Scientist: The target is a bacterial DUF2489 domain-containing protein, possibly just one domain of it: MQWEWLWGLGGLGIGGFIGFWLGRWRPRREEWNQAVQPLLSALVEAESDVARGERLALDPSLLDAFRQVASRREFYRFTSGVEYVNLQLAAAHAAHHDREERQLLLDQARVSLANLQDSLRRR

The starting design is a 67-residue minibinder: DDAEDELMEMLKSMRKIIKEIAKELEKLEKEVDDGDGDEEKEKNISKAYKILLKFDGILYQFENIFL

Modelled complex:
Amino acid sequence: MQWEWLWGLGGLGIGGFIGFWLGRWRPRREEWNQAVQPLLSALVEAESDVARGERLALDPSLLDAFRQVASRREFYRFTSGVEYVNLQLAAAHAAHHDREERQLLLDQARVSLANLQDSLRRR
Amino acid sequence: DDAEDELMEMLKSMRKIIKEIAKELEKLEKEVDDGDGDEEKEKNISKAYKILLKFDGILYQFENIFL
Repeated sequence: MQWEWLWGLGGLGIGGFIGFWLGRWRPRREEWNQAVQPLLSALVEAESDVARGERLALDPSLLDAFRQVASRREFYRFTSGVEYVNLQLAAAHAAHHDREERQLLLDQARVSLANLQDSLRRR
Repeated sequence: DDAEDELMEMLKSMRKIIKEIAKELEKLEKEVDDGDGDEEKEKNISKAYKILLKFDGILYQFENIFL
């Protein structure tokens, strides 16, 4: 009884303290992964939408979560990239008179979307 | 730092102009769709989008190099 109490109390205390210090030393990487997974999933789900020429619309709550872990530069570059994809899609929509041009623009938007996904994975 | 903040504000201003032009092009598309569907106007709108996309692409390359 006495030994089991000491091990239980010591285990909880030591584990909590170690977890706290480890969290302080690498929180950005795990915090990043947790914040970007929903956003990355949304970008992957949007692949078929973009291939059809549909606008890329991201839930503002996903962007807010990303903002919490991203630098000002990273957030700016990401949102600029989303706007670039949507401009490519608008250009594709306006090119409805030329199916080859429309498809080229859609293919370029798909590449740009993949680059956005890769920018989130490299962390 | 102040130089980075000034650069980012300049880039944001240029992108705001891109957004405003894109909005005007969208309005022109709707006006053509509501009208007779003038093919020449539709082609000119498409050319304008392509020009705007080139400018956005140049800004995007600049941002990736210097930000």

How does it sit?

Colleague: Its two helices lie along a mostly helical stretch of the target. In the middle, binder Tyr49, Leu52, Leu53 and Asp56 cover a largely nonpolar patch around target Tyr84, Leu87 and Ala91. Toward one end, binder Met8, Lys12, Arg15, Glu63 and Leu67 surround target Tyr76, while binder Glu4 and Asp5 form salt bridges with target Arg73 and Arg72. All structures and changes in binding here are computed, not measured.

Scientist: What happens with methionine in place of the binder's Ala22 and tryptophan in place of Gly57?

Colleague: That variant is a poorer predicted binder. Met22 rests against target Leu87, which alanine only grazes, but Trp57 hardly reaches target Tyr84 despite its bulk. Binder Leu67 also loses its packing against target Tyr76, which may contribute.

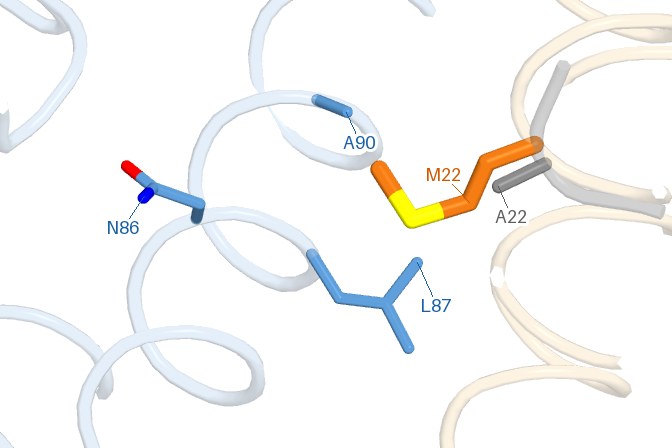
Methionine in place of Ala22, with the old side chain gray, the new one orange, and target Asn86, Leu87 and Ala90 blue. Only one of the repeated predictions is pictured each time, with dashes for its possible hydrogen bonds; the text goes by what most predictions agree on, which may be fewer bonds.

Scientist: And leucine in place of Ile18, with proline in place of Leu53?

Colleague: A large predicted loss, with no reliable placement of the binder. Ile18 only brushes target Leu87, whereas Leu53 lies against target Tyr84, Leu87, Gln88 and Ala91. Proline probably sacrifices that packing and disrupts the second helix.

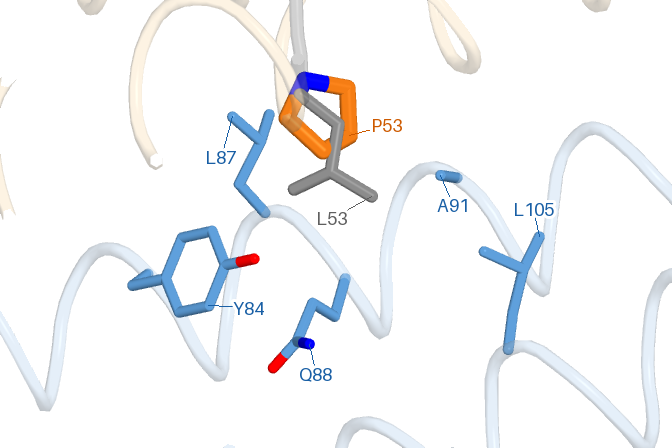
Proline in place of Leu53, overlaid on the earlier pose near target Tyr84, Leu87, Gln88 and Ala91.

Scientist: What about tryptophan in place of Leu52 and methionine in place of Gly57?

Colleague: It is far less likely to bind, by the model, and its position is uncertain. In the starting design, Leu52 meets target Leu87 and Gly57 skims target Tyr84. Larger side chains may crowd that patch.

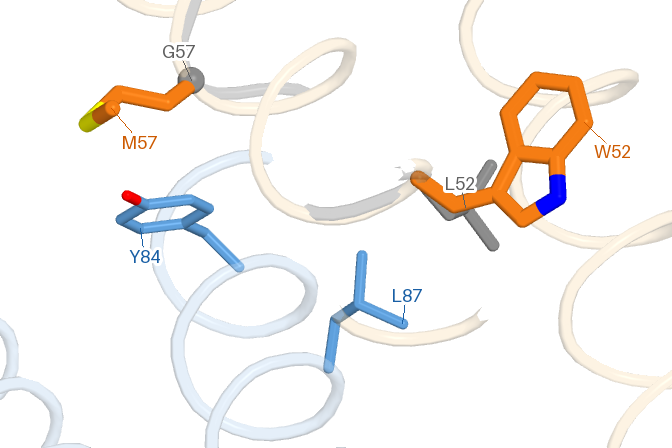
Tryptophan in place of Leu52 and methionine in place of Gly57, overlaid on the earlier pose beside target Tyr84 and Leu87.

Scientist: Proline in place of Leu11, with phenylalanine in place of Arg15?

Colleague: A much poorer predicted binder, again without a trustworthy pose. Phenylalanine cannot make arginine's hydrogen bonds to target Tyr76 and Ser80. Leu11 scarcely meets Tyr76, but proline lacks the backbone NH a helix relies on and may distort the first helix.

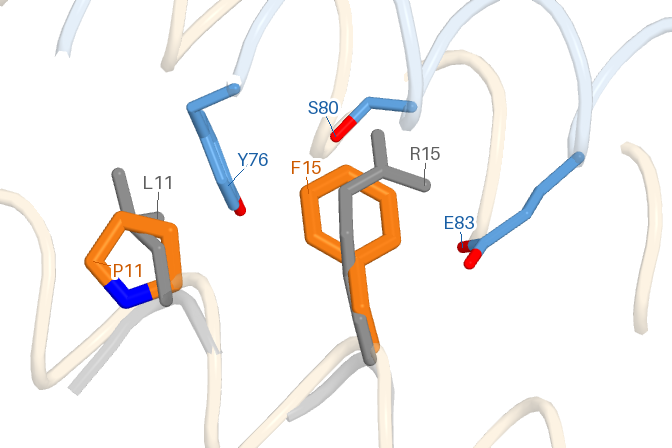
Proline in place of Leu11 and phenylalanine in place of Arg15, overlaid on the earlier pose near target Tyr76, Ser80 and Glu83.

Scientist: How about glutamine in place of Arg15 and phenylalanine in place of Tyr49?

Colleague: A predicted gain, so this becomes the current lead. Phe49 covers target Leu87, Ala90, Ala91 and Ala94 as tyrosine does, and that nonpolar surface plausibly has no use for a hydroxyl. Gln15 keeps the hydrogen bond to target Ser80 but leaves target Tyr76. Binder Leu11 now packs against that ring and makes a backbone hydrogen bond with Tyr76, while binder Tyr60 reaches Ser80. Either edit could be responsible.

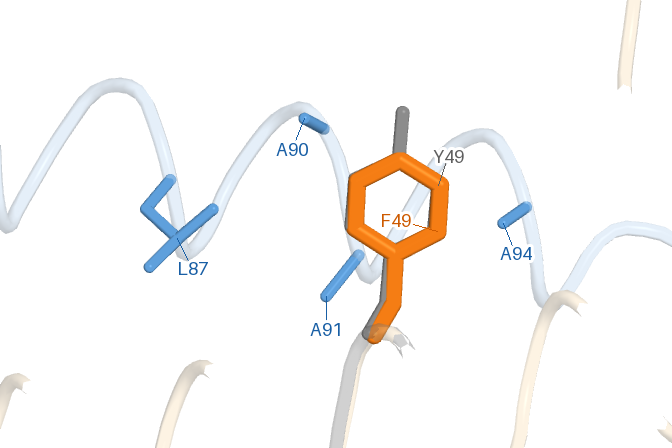
Phenylalanine in place of Tyr49, with target Leu87, Ala90, Ala91 and Ala94.

Scientist: On that lead, what about lysine in place of Glu6 and alanine in place of Asp56?

Colleague: This is more likely to bind, by the model, and both edits join the current lead. Position 6 has no lasting target contact either way. Asp56 lies against target Tyr84 and Leu87, and alanine keeps only Tyr84. Removing a charge from a water-shielded patch may outweigh the lost contact, though neither edit appears alone.

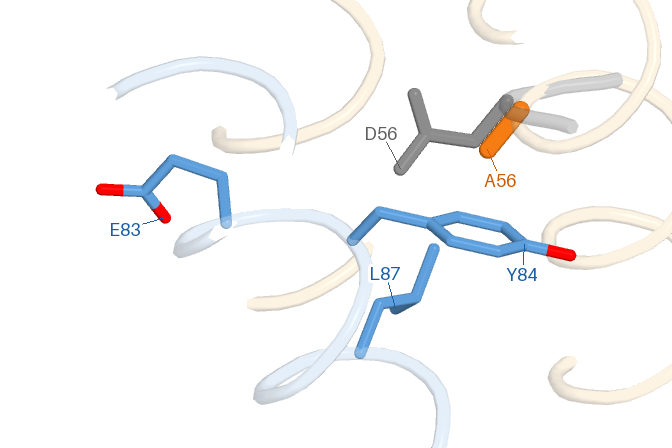
Alanine in place of Asp56, with target Glu83, Tyr84 and Leu87.

Scientist: Histidine in place of Tyr60, and glutamine in place of Asn64?

Colleague: Predicted binding is about the same, so the lead stays. Tyr60 spans target Ser80, Gly81 and Tyr84, while histidine retains just Tyr84. Gln64 leans on target Arg77, which asparagine hardly reaches, without a net benefit.

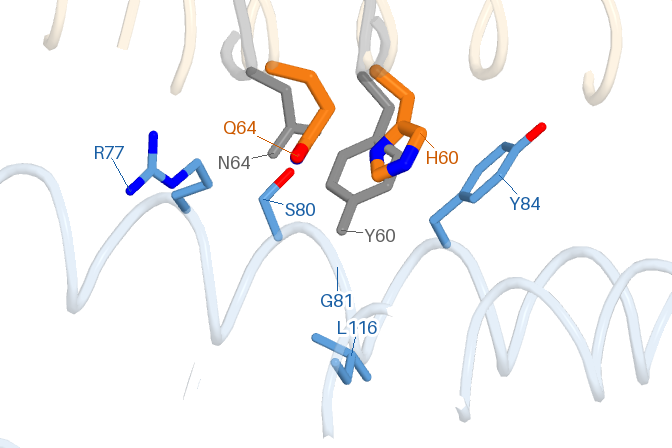
Histidine in place of Tyr60 and glutamine in place of Asn64, near target Arg77, Ser80, Gly81 and Tyr84.

Scientist: Suppose histidine in place of Tyr60 comes with arginine in place of Lys19?

Colleague: No appreciable predicted change. Arg19 preserves lysine's salt bridge to target Glu83, though not its packing, and His60 again contacts only target Tyr84. Either positive side chain seems adequate at position 19.

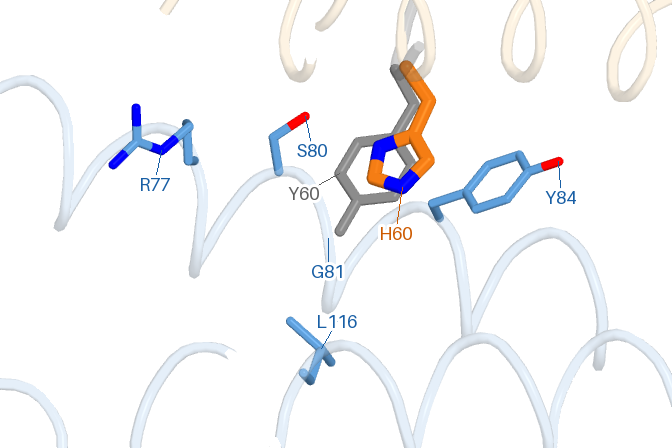
Histidine in place of Tyr60, near target Ser80, Gly81 and Tyr84.

Scientist: What of isoleucine in place of Lys19 and glutamate in place of Ala56?

Colleague: That brings a large predicted loss. Ile19 still touches target Glu83 but cannot form the salt bridge. Glu56 adds target Leu87 to alanine's contact with Tyr84, yet returns a negative charge to that nonpolar patch. Both may hurt, and a cost for burying acid would fit the earlier gain when Asp56 is replaced.

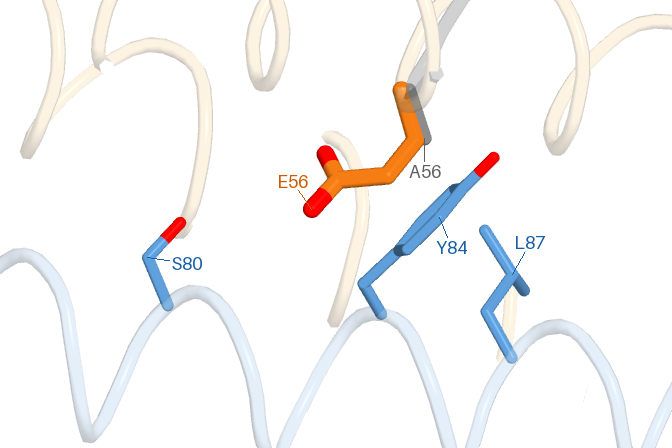
Glutamate in place of Ala56, with target Ser80, Tyr84 and Leu87.

Scientist: And glutamine in place of Lys12, together with histidine in place of Tyr60?

Colleague: About as likely to bind as the current lead, by the model. Gln12 rests on target Tyr76 just as lysine does, suggesting that this contact needs no charge. His60 once more keeps only target Tyr84.

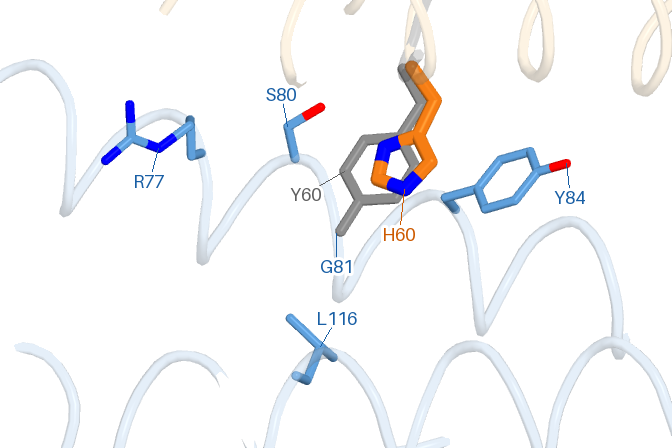
Histidine in place of Tyr60, with target Arg77, Ser80, Gly81 and Tyr84.

Scientist: Phenylalanine in place of Leu11, with lysine in place of Ala22?

Colleague: An equally good predicted binder, roughly. Phe11 preserves the packing and backbone hydrogen bond with target Tyr76. Lys22 reaches target Leu87 better than alanine, while the lead's salt bridge between binder Glu26 and target Arg55 disappears. Those changes may offset each other.

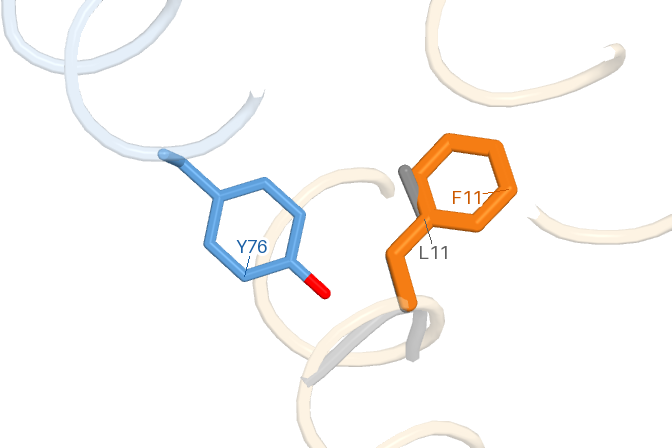
Phenylalanine in place of Leu11 beside target Tyr76, with the old binder overlaid on the new pose.

Scientist: What about glutamate in place of Asp2 and alanine in place of Glu24?

Colleague: The prediction hardly moves. Neither of these first-helix positions holds a steady contact with the target before or after, which probably explains it.

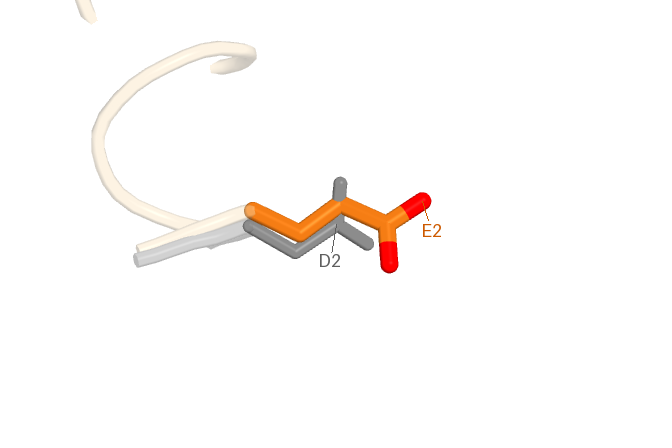
Glutamate in place of Asp2, with no target residue near enough to draw.

Scientist: Tyrosine in place of Glu29, and tryptophan in place of Gly57?

Colleague: A predicted loss. Glu29 hydrogen-bonds to target His93 and touches Ala94. Tyrosine bonds to target His96 instead and lies against all three, and Trp57 now packs against target Tyr84. The added contacts don't explain the result, although every variant that enlarges Gly57 fares worse.

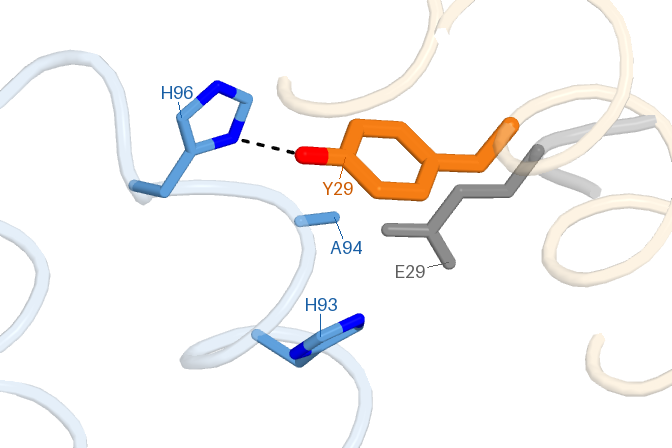
Tyrosine in place of Glu29, with target His93, Ala94 and His96.

Scientist: How does methionine in place of Leu11 do with glutamine in place of Leu67?

Colleague: It is much less likely to bind, by the model. Met11 retains leucine's contacts with target Tyr76. At the binder's tail, Gln67 still touches target Arg73 but gives up the packing against Tyr76 and the backbone hydrogen bond to Arg77. That makes the polar tail the likelier cause.

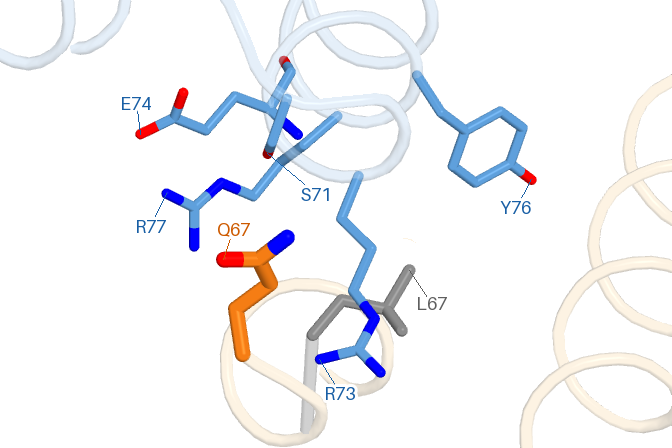
Glutamine in place of Leu67, near target Arg73, Tyr76 and Arg77.

Scientist: Threonine in place of Ile21, plus lysine in place of Ala22?

Colleague: Predicted binding stays about level. Position 21 makes no persistent target contact with either side chain. Lys22 again settles against target Leu87, so extra contact from this position seems to offer little.

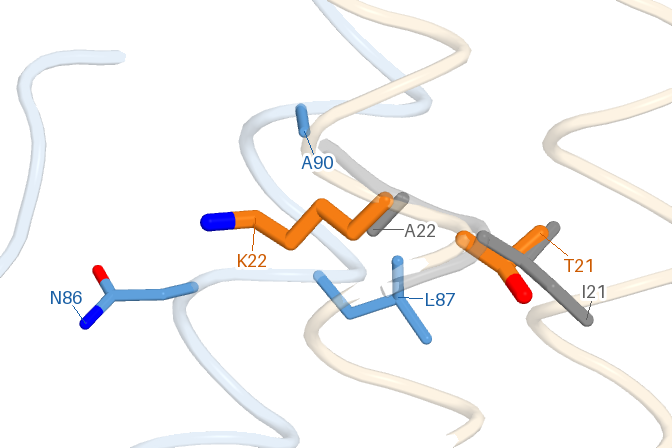
Threonine in place of Ile21 and lysine in place of Ala22, with target Asn86, Leu87 and Ala90.

Scientist: And threonine in place of Glu42, with serine in place of Tyr60?

Colleague: Neither a clear predicted gain nor a loss. Thr42 drops the hydrogen bond to target His96, and Ser60 lets go of target Ser80, Gly81 and Tyr84. These contacts appear dispensable, however substantial the tyrosine looks.

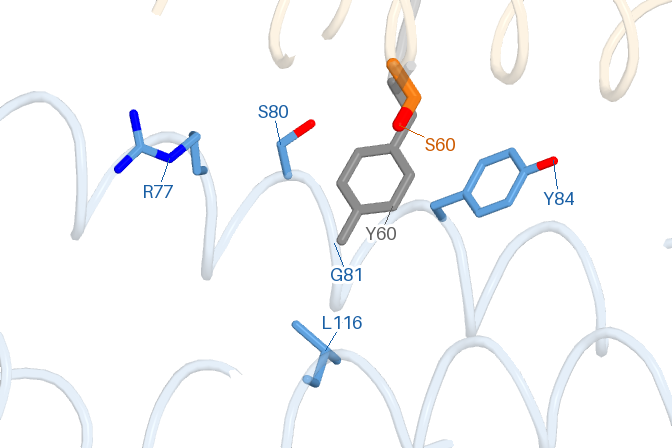
Serine in place of Tyr60, near target Ser80, Gly81 and Tyr84.

Scientist: What about isoleucine in place of Leu53 and arginine in place of Leu67?

Colleague: A far poorer predicted binder. Ile53 keeps target Leu87 and Gln88 but trades Tyr84 for Ala91. Arg67 loses leucine's packing against target Arg73 and Tyr76 and puts a positive charge beside target Arg77, where repulsion is likely. Binder Gln15 also loses its hydrogen bond to target Ser80. Either edit could be unsettling the interface.

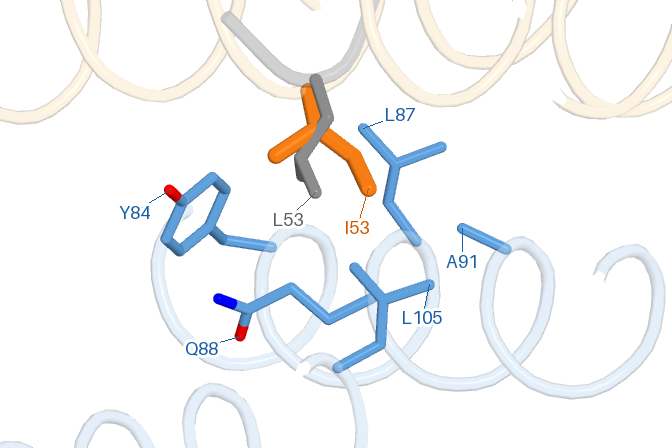
Isoleucine in place of Leu53 near target Tyr84, Leu87, Gln88 and Ala91, with the old binder overlaid on the new pose.

Scientist: Phenylalanine in place of Met8, with lysine in place of Gln15?

Colleague: Essentially no predicted change. Phe8 keeps methionine's contacts with target Arg72 and Tyr76 and adds Arg73, while Lys15 maintains the hydrogen bond to target Ser80. Tyr76 loses its backbone hydrogen bond with binder Leu11 and its packing with binder Lys12, at no evident net cost.

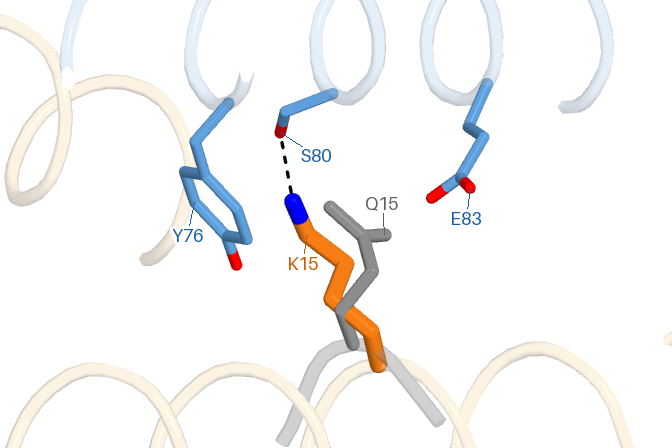
Lysine in place of Gln15, with target Tyr76, Ser80 and Glu83.

Scientist: And isoleucine in place of Leu11, also with lysine in place of Gln15?

Colleague: The predicted loss is large. Lys15 still bonds to target Ser80, but Ile11 only skims target Tyr76, which also loses its hydrogen bond with binder Glu63 and its packing with binder Leu67. Since the previous variant tolerates Lys15, suspicion falls on isoleucine, whose branch next to the backbone may fit this helical site poorly.

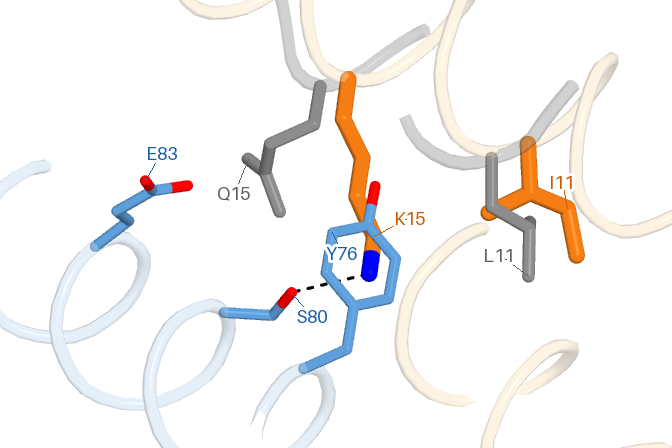
Isoleucine in place of Leu11 and lysine in place of Gln15, with target Tyr76, Ser80 and Glu83.

Scientist: Which design is best overall?

Colleague: The current lead, with lysine in place of Glu6, glutamine in place of Arg15, phenylalanine in place of Tyr49 and alanine in place of Asp56. It is a far better predicted binder than the start, with a confidently modelled interface.

Its sequence is: DDAEDKLMEMLKSMQKIIKEIAKELEKLEKEVDDGDGDEEKEKNISKAFKILLKFAGILYQFENIFL

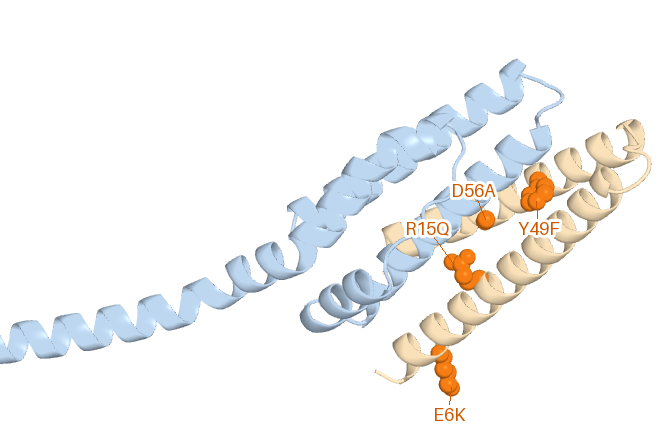
The whole final complex, with the target pale blue, the binder pale orange and side chains that differ from the start as orange spheres.

Scientist: So what does this target want from a binder?

Colleague: The edits come in pairs, so individual preferences are inferences. The predictions favor nonpolar cover for the target's surface from Tyr84 to Ala94: phenylalanine at binder position 49, leucines at 52 and 53, a small uncharged residue at 56 and glycine at 57. Around target Tyr76, they favor leucine at binder position 67 and leucine or phenylalanine at 11. Between those patches, they favor glutamine or lysine at binder position 15 to hydrogen-bond with target Ser80, and a positive side chain at 19 to pair with target Glu83. Binder positions 42 and 60 seem forgiving.

The predictions argue against proline within the binder's helices, acid at 56, added bulk at 52 or 57, isoleucine at 11 and perhaps 53, and a polar or positive side chain at 67. Extra contact alone does not make a better predicted binder; shape and charge that suit the surface seem to matter more.